# Fitting a nanobody to a bacterial PqqD family protein

This site on a bacterial PqqD family protein posed a mixed chemical problem. A binder had to cover aliphatic and aromatic side chains, satisfy the exposed backbone of a strand carrying acidic residues, and accommodate helices rich in arginine and lysine.

Target sequence: MMKQDKYNFVLYIPEITHKQYRLNDEGKVILDLGLNPMKKLMGKLVNRQPISDIELDELSSSAWLNINGERSILDLARIQSEKTGDDIDESVRRIVQFIRYISKRGWIKFKGYKKN

Starting nanobody (VHH): DVQLVESGGGLVNPGGSLRLSCAASGRTSSFFFTGWFRQAPGKEREFVVAIDFDGFTVDAVSLEGRFTISRDNAKNTVYLQINSLRPEDTAVYYCASSEYRKIALDLWRYPYAYWGQGTLVTVSS

Modelled complex:
């Protein structure tokens, strides 16, 4: 859980907790979400296709694969900035948004923060 | 065919609250992200908040949590709750939805295929 305090969120160190993922032929991450029997039944009853896996796009896949339990969010943003040529502030904004989203989904946790 | 219709805009006092609605019609079962954007006069359209197919939300970092998205699947409607309204929140608010089945790093540029016509929110000074 992210706390509202004086710490800068970009210094936090994420760690992947959702281990059920693979790479496709293009090197992109495919997250396996799984389906329980109730999700499958409800999908058929409302004629809606349930989603059992999700692909991350190229930049999201790069961010995911660089989460190693040692890199801070800022480190991840620097890697993205170098990859895309975007300035660091734009890359931080994108990475922070992504990290918050996958944290809400329960796919990562934070194990600490980097000291200067 | 898919249509998105926003409603609930209007004139409000600073500090007030407003709830916008986005009613979807047509085939909506494949929506992956549905979200809200806004465009103030003279500014570029900006991302506000989105909700994914499982109900998890994504907020714009700069908006301080004053904007909350929710969804009523029975009514095929998403809502935007705006609290502690400020004059700088004055904008046309747009609902948008995507069937793009990938998670993108940058949801500002996510390929939303369906857009509403917008609803105007004016916060008096």
């Amino acid at each position: 859980m992210m706390k509202q305090d004086k710490y800068n969120f970009v210094l936090y160190i994420p760690e992947i907790t959702h281990k059920q993922y693979r790479l496709n032929d293009e090197g992109k991450v495919i997250l396996d979400l799984g389906l329980n029997p109730m999700k499958k039944l409800m999908g058929k009853l409302v004629n809606r296709q349930p989603i059992s896996d999700i692909e991350l796009d190229e930049l999201s896949s790069s961010a995911w694969l660089n989460i190693n339990g040692e890199r801070s969010i800022l480190d991840l943003a620097r890697i993205q900035s170098e990859k895309t040529g975007d300035d660091i502030d734009e890359s931080v904004r994108r990475i922070v948004q992504f990290i918050r989203y996958i944290s809400k989904r329960g796919w990562i946790k934070f194990k600490g923060y980097k000291k200067n | 065919d898919v249509q998105l219709v926003e409603s609930g805009g209007g004139l409000v006092n600073p500090g007030g609250s407003l709830r916008l609605s986005c009613a979807a019609s047509g085939r909506t079962s494949s929506f992956f992200f549905t979200g809200w954007f806004r465009q103030a006069p003279g500014k570029e359209r900006e991302f506000v908040v989105a909700i994914d197919f499982d109900g998890f939300t994504v907020d714009a970092v700069s908006l301080e949590g004053r904007f909350t998205i929710s969804r009523d699947n029975a009514k095929n409607t998403v809502y935007l709750q705006i609290n502690s309204l400020r004059p700088e929140d004055t904008a046309v608010y747009y609902c948008a939805s995507s069937e793009y089945r990938k998670i993108a790093l940058d949801l500002w540029r996510y390929p939303y295929a369906y857009w509403g016509q917008g609803t105007l929110v004016t916060v008096s000074s």

Every binding effect described here, like every structure, was predicted by computation and not measured. Residues are numbered sequentially along each chain, without an antibody numbering scheme.

In the starting model, the binder's CDR3 placed Ile103 and Leu105 among hydrophobic residues around target Phe98, while CDR1 and CDR2 covered target Ile51, Ile54, Tyr101 and Arg105. A script chose the mutations. Each design was built on, and compared with, the best one so far, called the template.

## The C-terminal side of CDR3

Tyr110Arg, in CDR3, scored about level with the starting design, which remained the template. Neither the tyrosine nor the arginine kept a stable contact with the target, so the new positive charge apparently had little to act on.

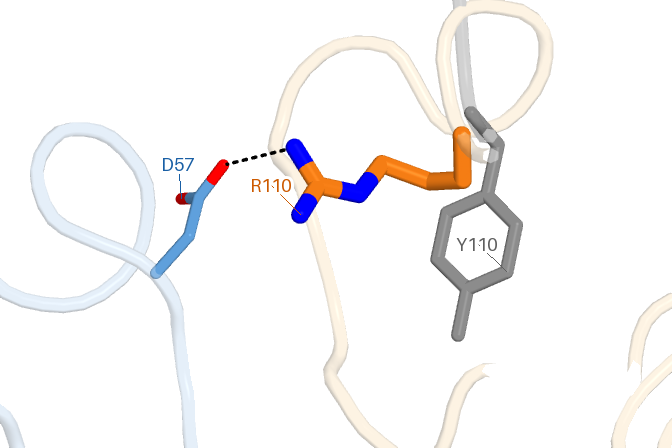
Tyr110Arg is shown with target Asp57, with the old side chain in gray, the new one in orange and the target residue in blue. Throughout, dashed lines are the polar contacts of just the one model drawn; a bond that most other predictions lack is treated as absent in the text.

Leu107Phe and Ala113Gln, made together in CDR3, scored above the template and were both carried forward. Binder position 107 only grazed target Gln97 with either side chain, and position 113 had no lasting contact before or after. Elsewhere, binder Arg101 gained a backbone-to-backbone hydrogen bond with target Glu55, while binder Trp108 lost its packing against target Gln97. The loop may have settled better along the target strand, but neither mutation could be credited alone.

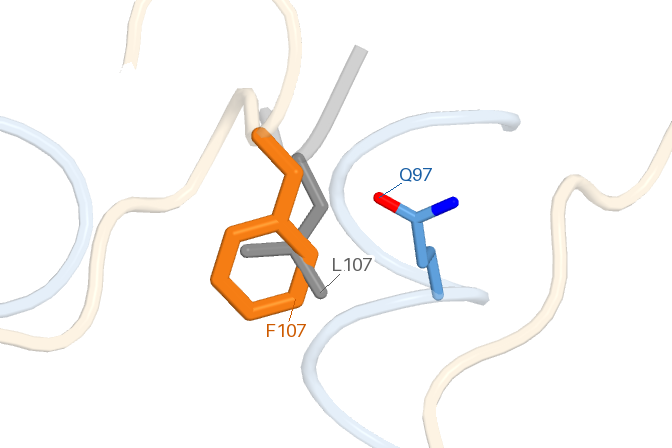
Leu107Phe is shown beside target Gln97.

Arg109Gln, also in CDR3, was expected neither to help nor to hurt, and was not kept. The arginine lay near target Arg94, a like charge, whereas the neutral glutamine had no regular partner. Any repulsion it relieved was probably minor.

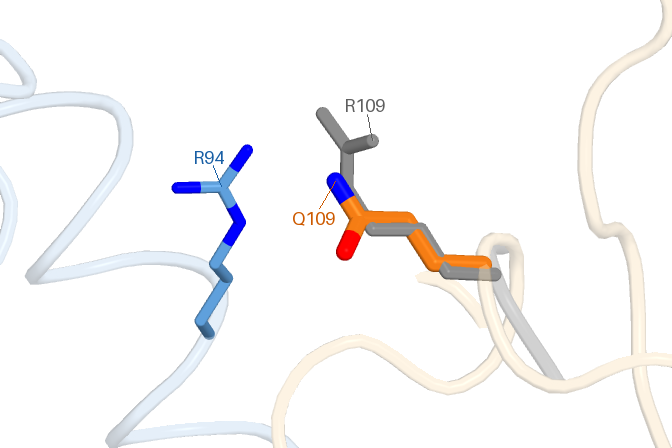
Arg109Gln is shown with target Arg94.

## Polar positions around the loops

Thr28Ser, in CDR1, left the score essentially unchanged, so the template stood. The mutation kept a hydroxyl and removed a methyl group at a position where neither residue consistently reached the target.

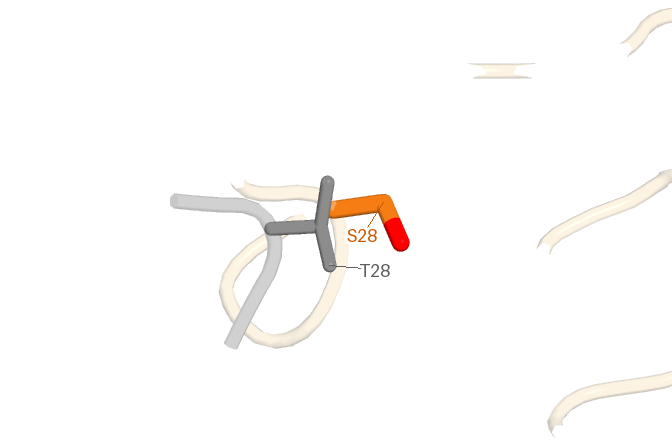
Thr28Ser is shown with no target residue near enough to draw.

In CDR2, Asp54Glu was equivalent to the template by the score and was set aside. Both acids rested against target Arg105 and formed a salt bridge with it, suggesting that the flexible arginine accommodated the extra methylene. Binder Asp59 also gained a salt bridge to target Lys104, and binder Arg109 no longer sat close to target Arg94.

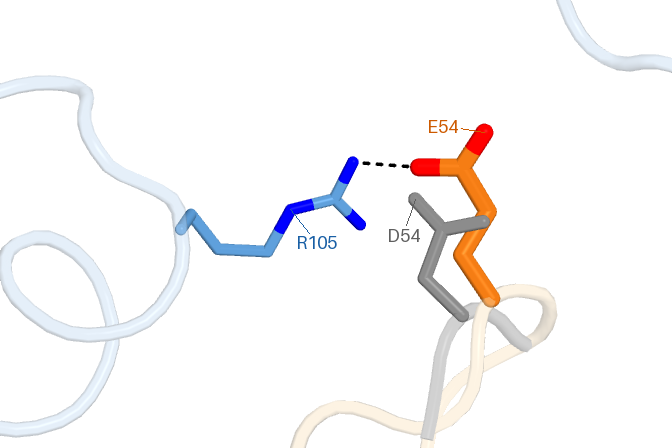
Asp54Glu is shown next to target Arg105.

The CDR3 mutation Arg109Asn scored on a par with the template, which kept its arginine. Like glutamine, asparagine removed the positive charge near target Arg94 without establishing a contact of its own. The bridge from binder Asp59 to target Lys104 appeared again, with no evident benefit.

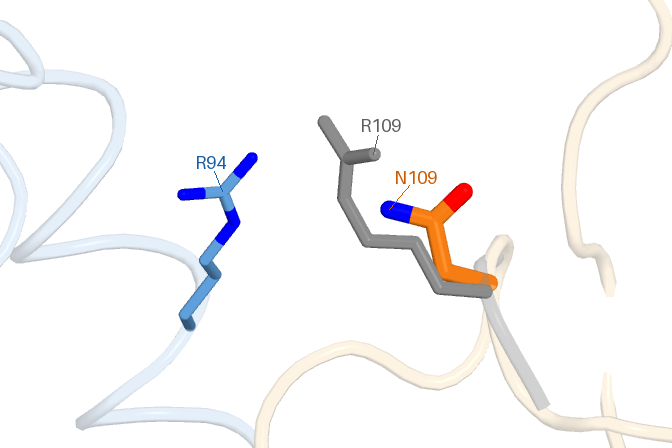
Arg109Asn is shown with target Arg94.

## The target strand and neighboring hydrophobic surface

Phe31Ser in CDR1, combined with Arg101Asp in CDR3, was expected to hurt binding, and the pair was dropped. Binder position 31 had no persistent contact with either side chain. Binder Arg101, however, had packed against target Ile51, formed a salt bridge with target Asp53 and hydrogen-bonded to the backbone of target Glu55. The aspartate only brushed target Asp53, Ile54 and Glu55, and a new bridge between binder Asp59 and target Arg100 did not make up the difference.

Putting a short acid beside an acidic strand was the likely problem, since arginine offered both the opposite charge and a long aliphatic stem for packing. An effect of Phe31Ser on loop shape could not be excluded.

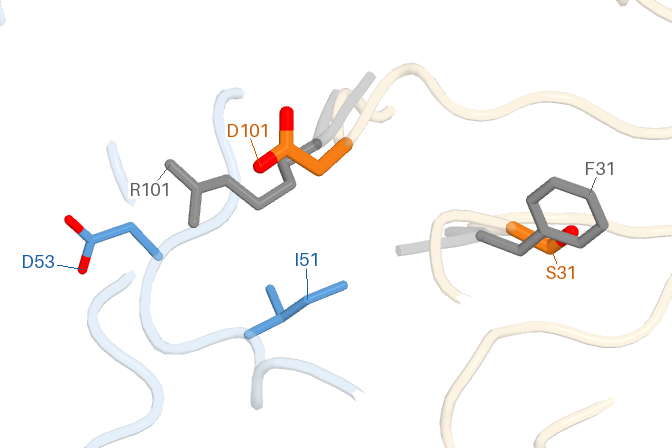
Arg101Asp and Phe31Ser are shown with target Ile51 and Asp53.

Phe53Leu, in CDR2, scored about the same as the template and was not adopted. The phenylalanine lay against target Leu33, Ile51, Ile54 and Arg105, while the smaller leucine met target Arg48 and Ile51. Binder Ser29 lost its packing with target Arg48, and binder Asp59 again paired with target Lys104. An aromatic ring seemed dispensable here, perhaps because leucine still covered target Ile51.

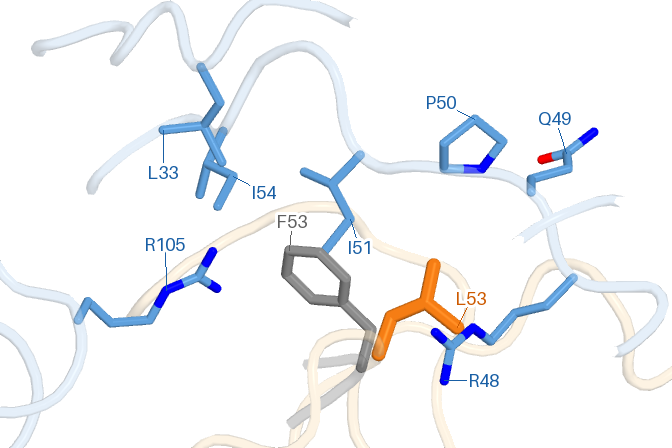
Phe53Leu is shown among target Leu33, Arg48, Gln49, Pro50, Ile51, Ile54 and Arg105.

Phe33Ile, in CDR1, was inferior by the score, so the phenylalanine stayed. Its ring had packed against target Tyr101, whereas isoleucine held no stable contact. New packing appeared between binder Asn73 and target Val46, binder Lys102 and target Asp57, and binder Phe107 and target Tyr101, while the binder's framework residue Val61 came away from target Gln97. Hydrophobicity alone seemed insufficient: the branched isoleucine probably lacked the reach and flat face needed to meet the tyrosine.

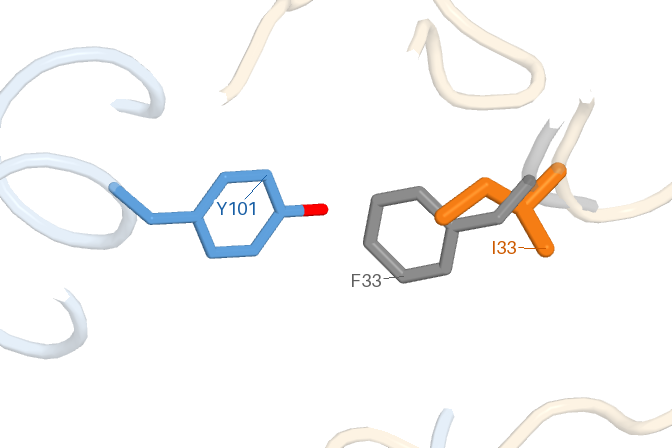
Phe33Ile is shown with target Tyr101.

With Ser29Glu in CDR1, the design scored neither clearly above nor below the template and did not replace it. The backbone hydrogen bond to target Gln49 survived, as a main-chain interaction often can. The serine's packing against target Arg48 was lost, and the glutamate formed no salt bridge in its place despite the opposite charges.

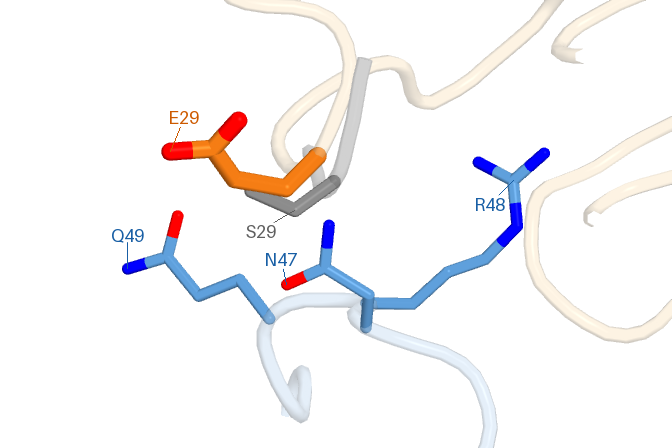
Ser29Glu is shown alongside target Asn47, Arg48 and Gln49.

Phe53Tyr, in CDR2, was predicted to make little difference and was not retained. Tyrosine preserved the packing with target Ile51, Ile54 and Arg105, gave up target Leu33 and added a hydrogen bond to that arginine. The polar gain may have offset the nonpolar loss, or, as leucine also suggested, the position may simply have been tolerant.

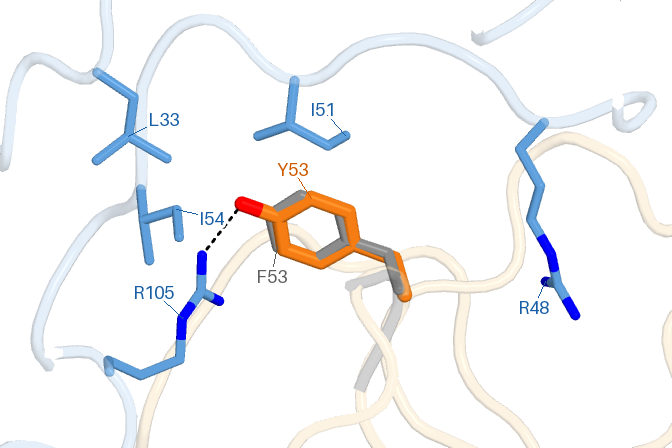
Phe53Tyr is shown with target Leu33, Arg48, Ile51, Ile54 and Arg105.

## Acidic residues facing the target helices

Asp59Glu, in CDR2, roughly tied with the template, which stayed as it was. The aspartate made only glancing contact with target Gln97 and Lys104, and the glutamate only with the former. The extra length did not produce an ion pair with the lysine.

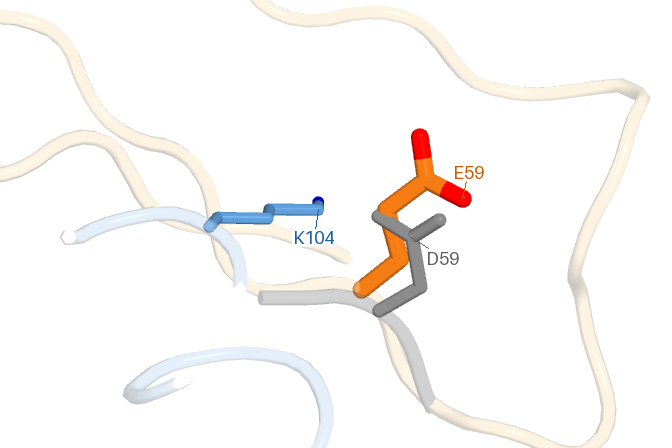
Asp59Glu is shown with target Lys104.

In CDR3, Asp106Glu was neither superior nor inferior by the score and went no further. Both acids packed against target Arg94 and formed a salt bridge with it. Binder Trp108 gained packing against the same arginine, but the longer glutamate also approached the like charge of target Asp86, so small effects may have canceled.

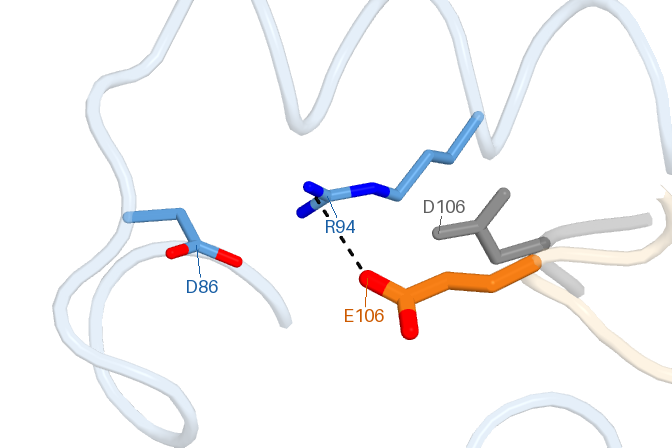
Asp106Glu is shown with target Asp86 and Arg94.

Asp54Ala, in CDR2, scored about even with the template, and the aspartate was retained. Alanine gave up the salt bridge and packing with target Arg105, leaving only a light touch. Binder Ser29 also lost its packing with target Arg48, while binder Asp59 bridged to target Lys104. With aspartate, glutamate and alanine all comparable, the ion pair at position 54 appeared to contribute little, possibly because binder Asp52 also paired with target Arg105.

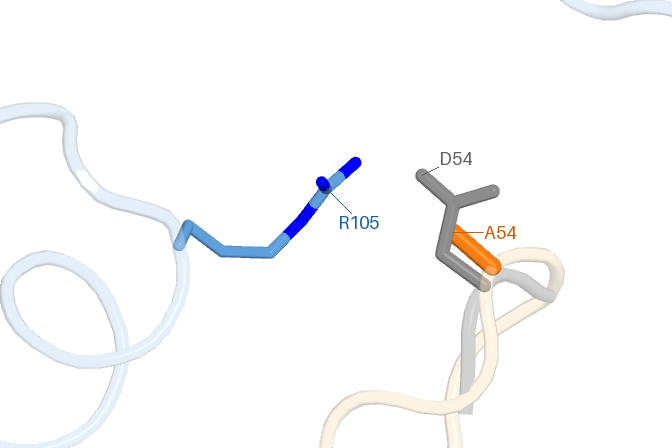
Asp54Ala is shown beside target Arg105.

## The CDR3 tip and the target's aromatic residues

Ala104Pro, in CDR3, was superior by the score and became the new template. The alanine had lightly touched target Asp57 and Ser60, and proline did the same while also grazing target Phe98. Salt bridges appeared from binder Asp106 to target Arg93 and from binder Asp59 to target Lys104, although the latter had also arisen in designs that brought no gain. Proline restricts backbone rotation, so it may have steadied the turn between binder Ile103 and Leu105. Its slight direct contacts did not by themselves explain the result.

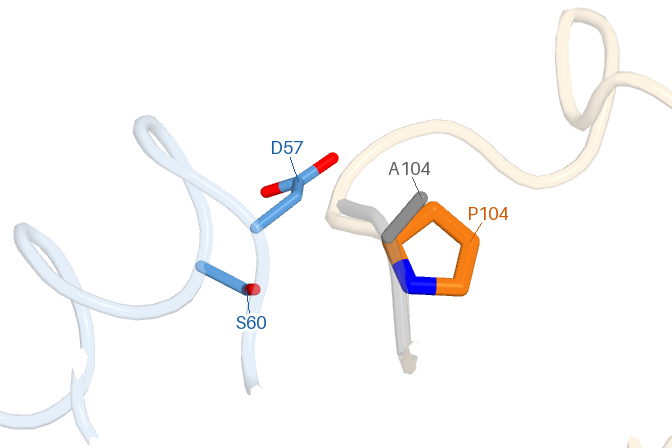
Ala104Pro is shown with target Asp57 and Ser60.

Asp52Asn in CDR2, together with Ile103Pro in CDR3, scored far below the template, and both were discarded. Binder Asp52 had packed against and hydrogen-bonded to target Tyr101 while forming a salt bridge with target Arg105. The neutral asparagine scarcely reached either. Binder Ile103 had nestled among target Ile54, Leu56, Phe98, Tyr101 and Trp107, with its backbone hydrogen-bonded to target Glu55, Asp57 and Ser60. Proline lost those hydrogen bonds, along with the packing against target Phe98 and Trp107.

The whole nanobody shifted. Binder Ser29, Phe33 and Phe53 came off target Arg48, Tyr101 and Ile54, respectively, while binder Phe56 and Pro104 moved against target Tyr101 and binder Val61 met target Arg100. Proline has no backbone amide hydrogen to donate, which plausibly disrupted pairing with the strand, but the damage could not be divided between the two mutations.

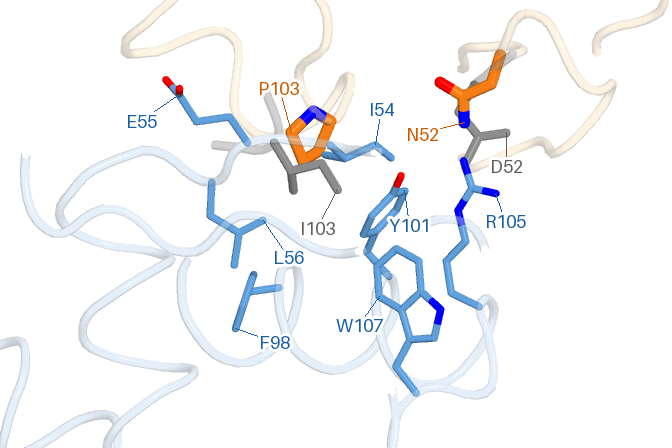
Ile103Pro and Asp52Asn are shown with target Ile54, Glu55, Leu56, Phe98, Tyr101, Arg105 and Trp107.

## The interface as a whole

The best design carried Ala104Pro, Leu107Phe and Ala113Gln. It scored above the starting nanobody, and its interface was predicted with confidence, with binder Phe107 now resting against target Gln97.

Final sequence: DVQLVESGGGLVNPGGSLRLSCAASGRTSSFFFTGWFRQAPGKEREFVVAIDFDGFTVDAVSLEGRFTISRDNAKNTVYLQINSLRPEDTAVYYCASSEYRKIPLDFWRYPYQYWGQGTLVTVSS

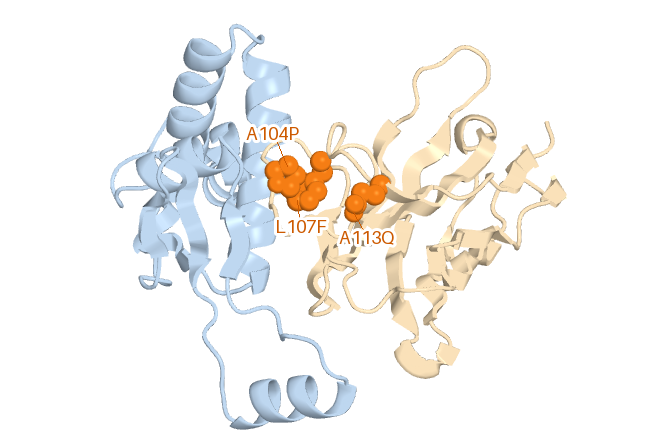
The final complex is shown with the target in pale blue, the binder in pale orange and the side chains that differ from the start as orange spheres.

The predictions favored a binder whose CDR3 backbone paired with the target at Glu55 and Asp57, with aliphatic side chains at binder positions 103 and 105 packed around target Phe98. They also favored an aromatic ring at binder position 33 against target Tyr101, proline at binder position 104, and the binder's Phe107 and Gln113 as a pair. A long cation at binder position 101 and an acid at binder position 52 appeared to suit target Asp53 and Arg105, respectively. Support for binder positions 52, 101 and 103 came only from contacts and double mutations, and Leu105 was never varied.

Binder position 53 accepted phenylalanine, leucine or tyrosine, and the changes tried at 28, 29, 54, 59, 106, 109 and 110 had little predicted effect. The models argued against trading the ring at 33 for a branched aliphatic side chain and, less directly, against an acid at 101, a neutral residue at 52, or proline where the binder's backbone had to donate a hydrogen bond.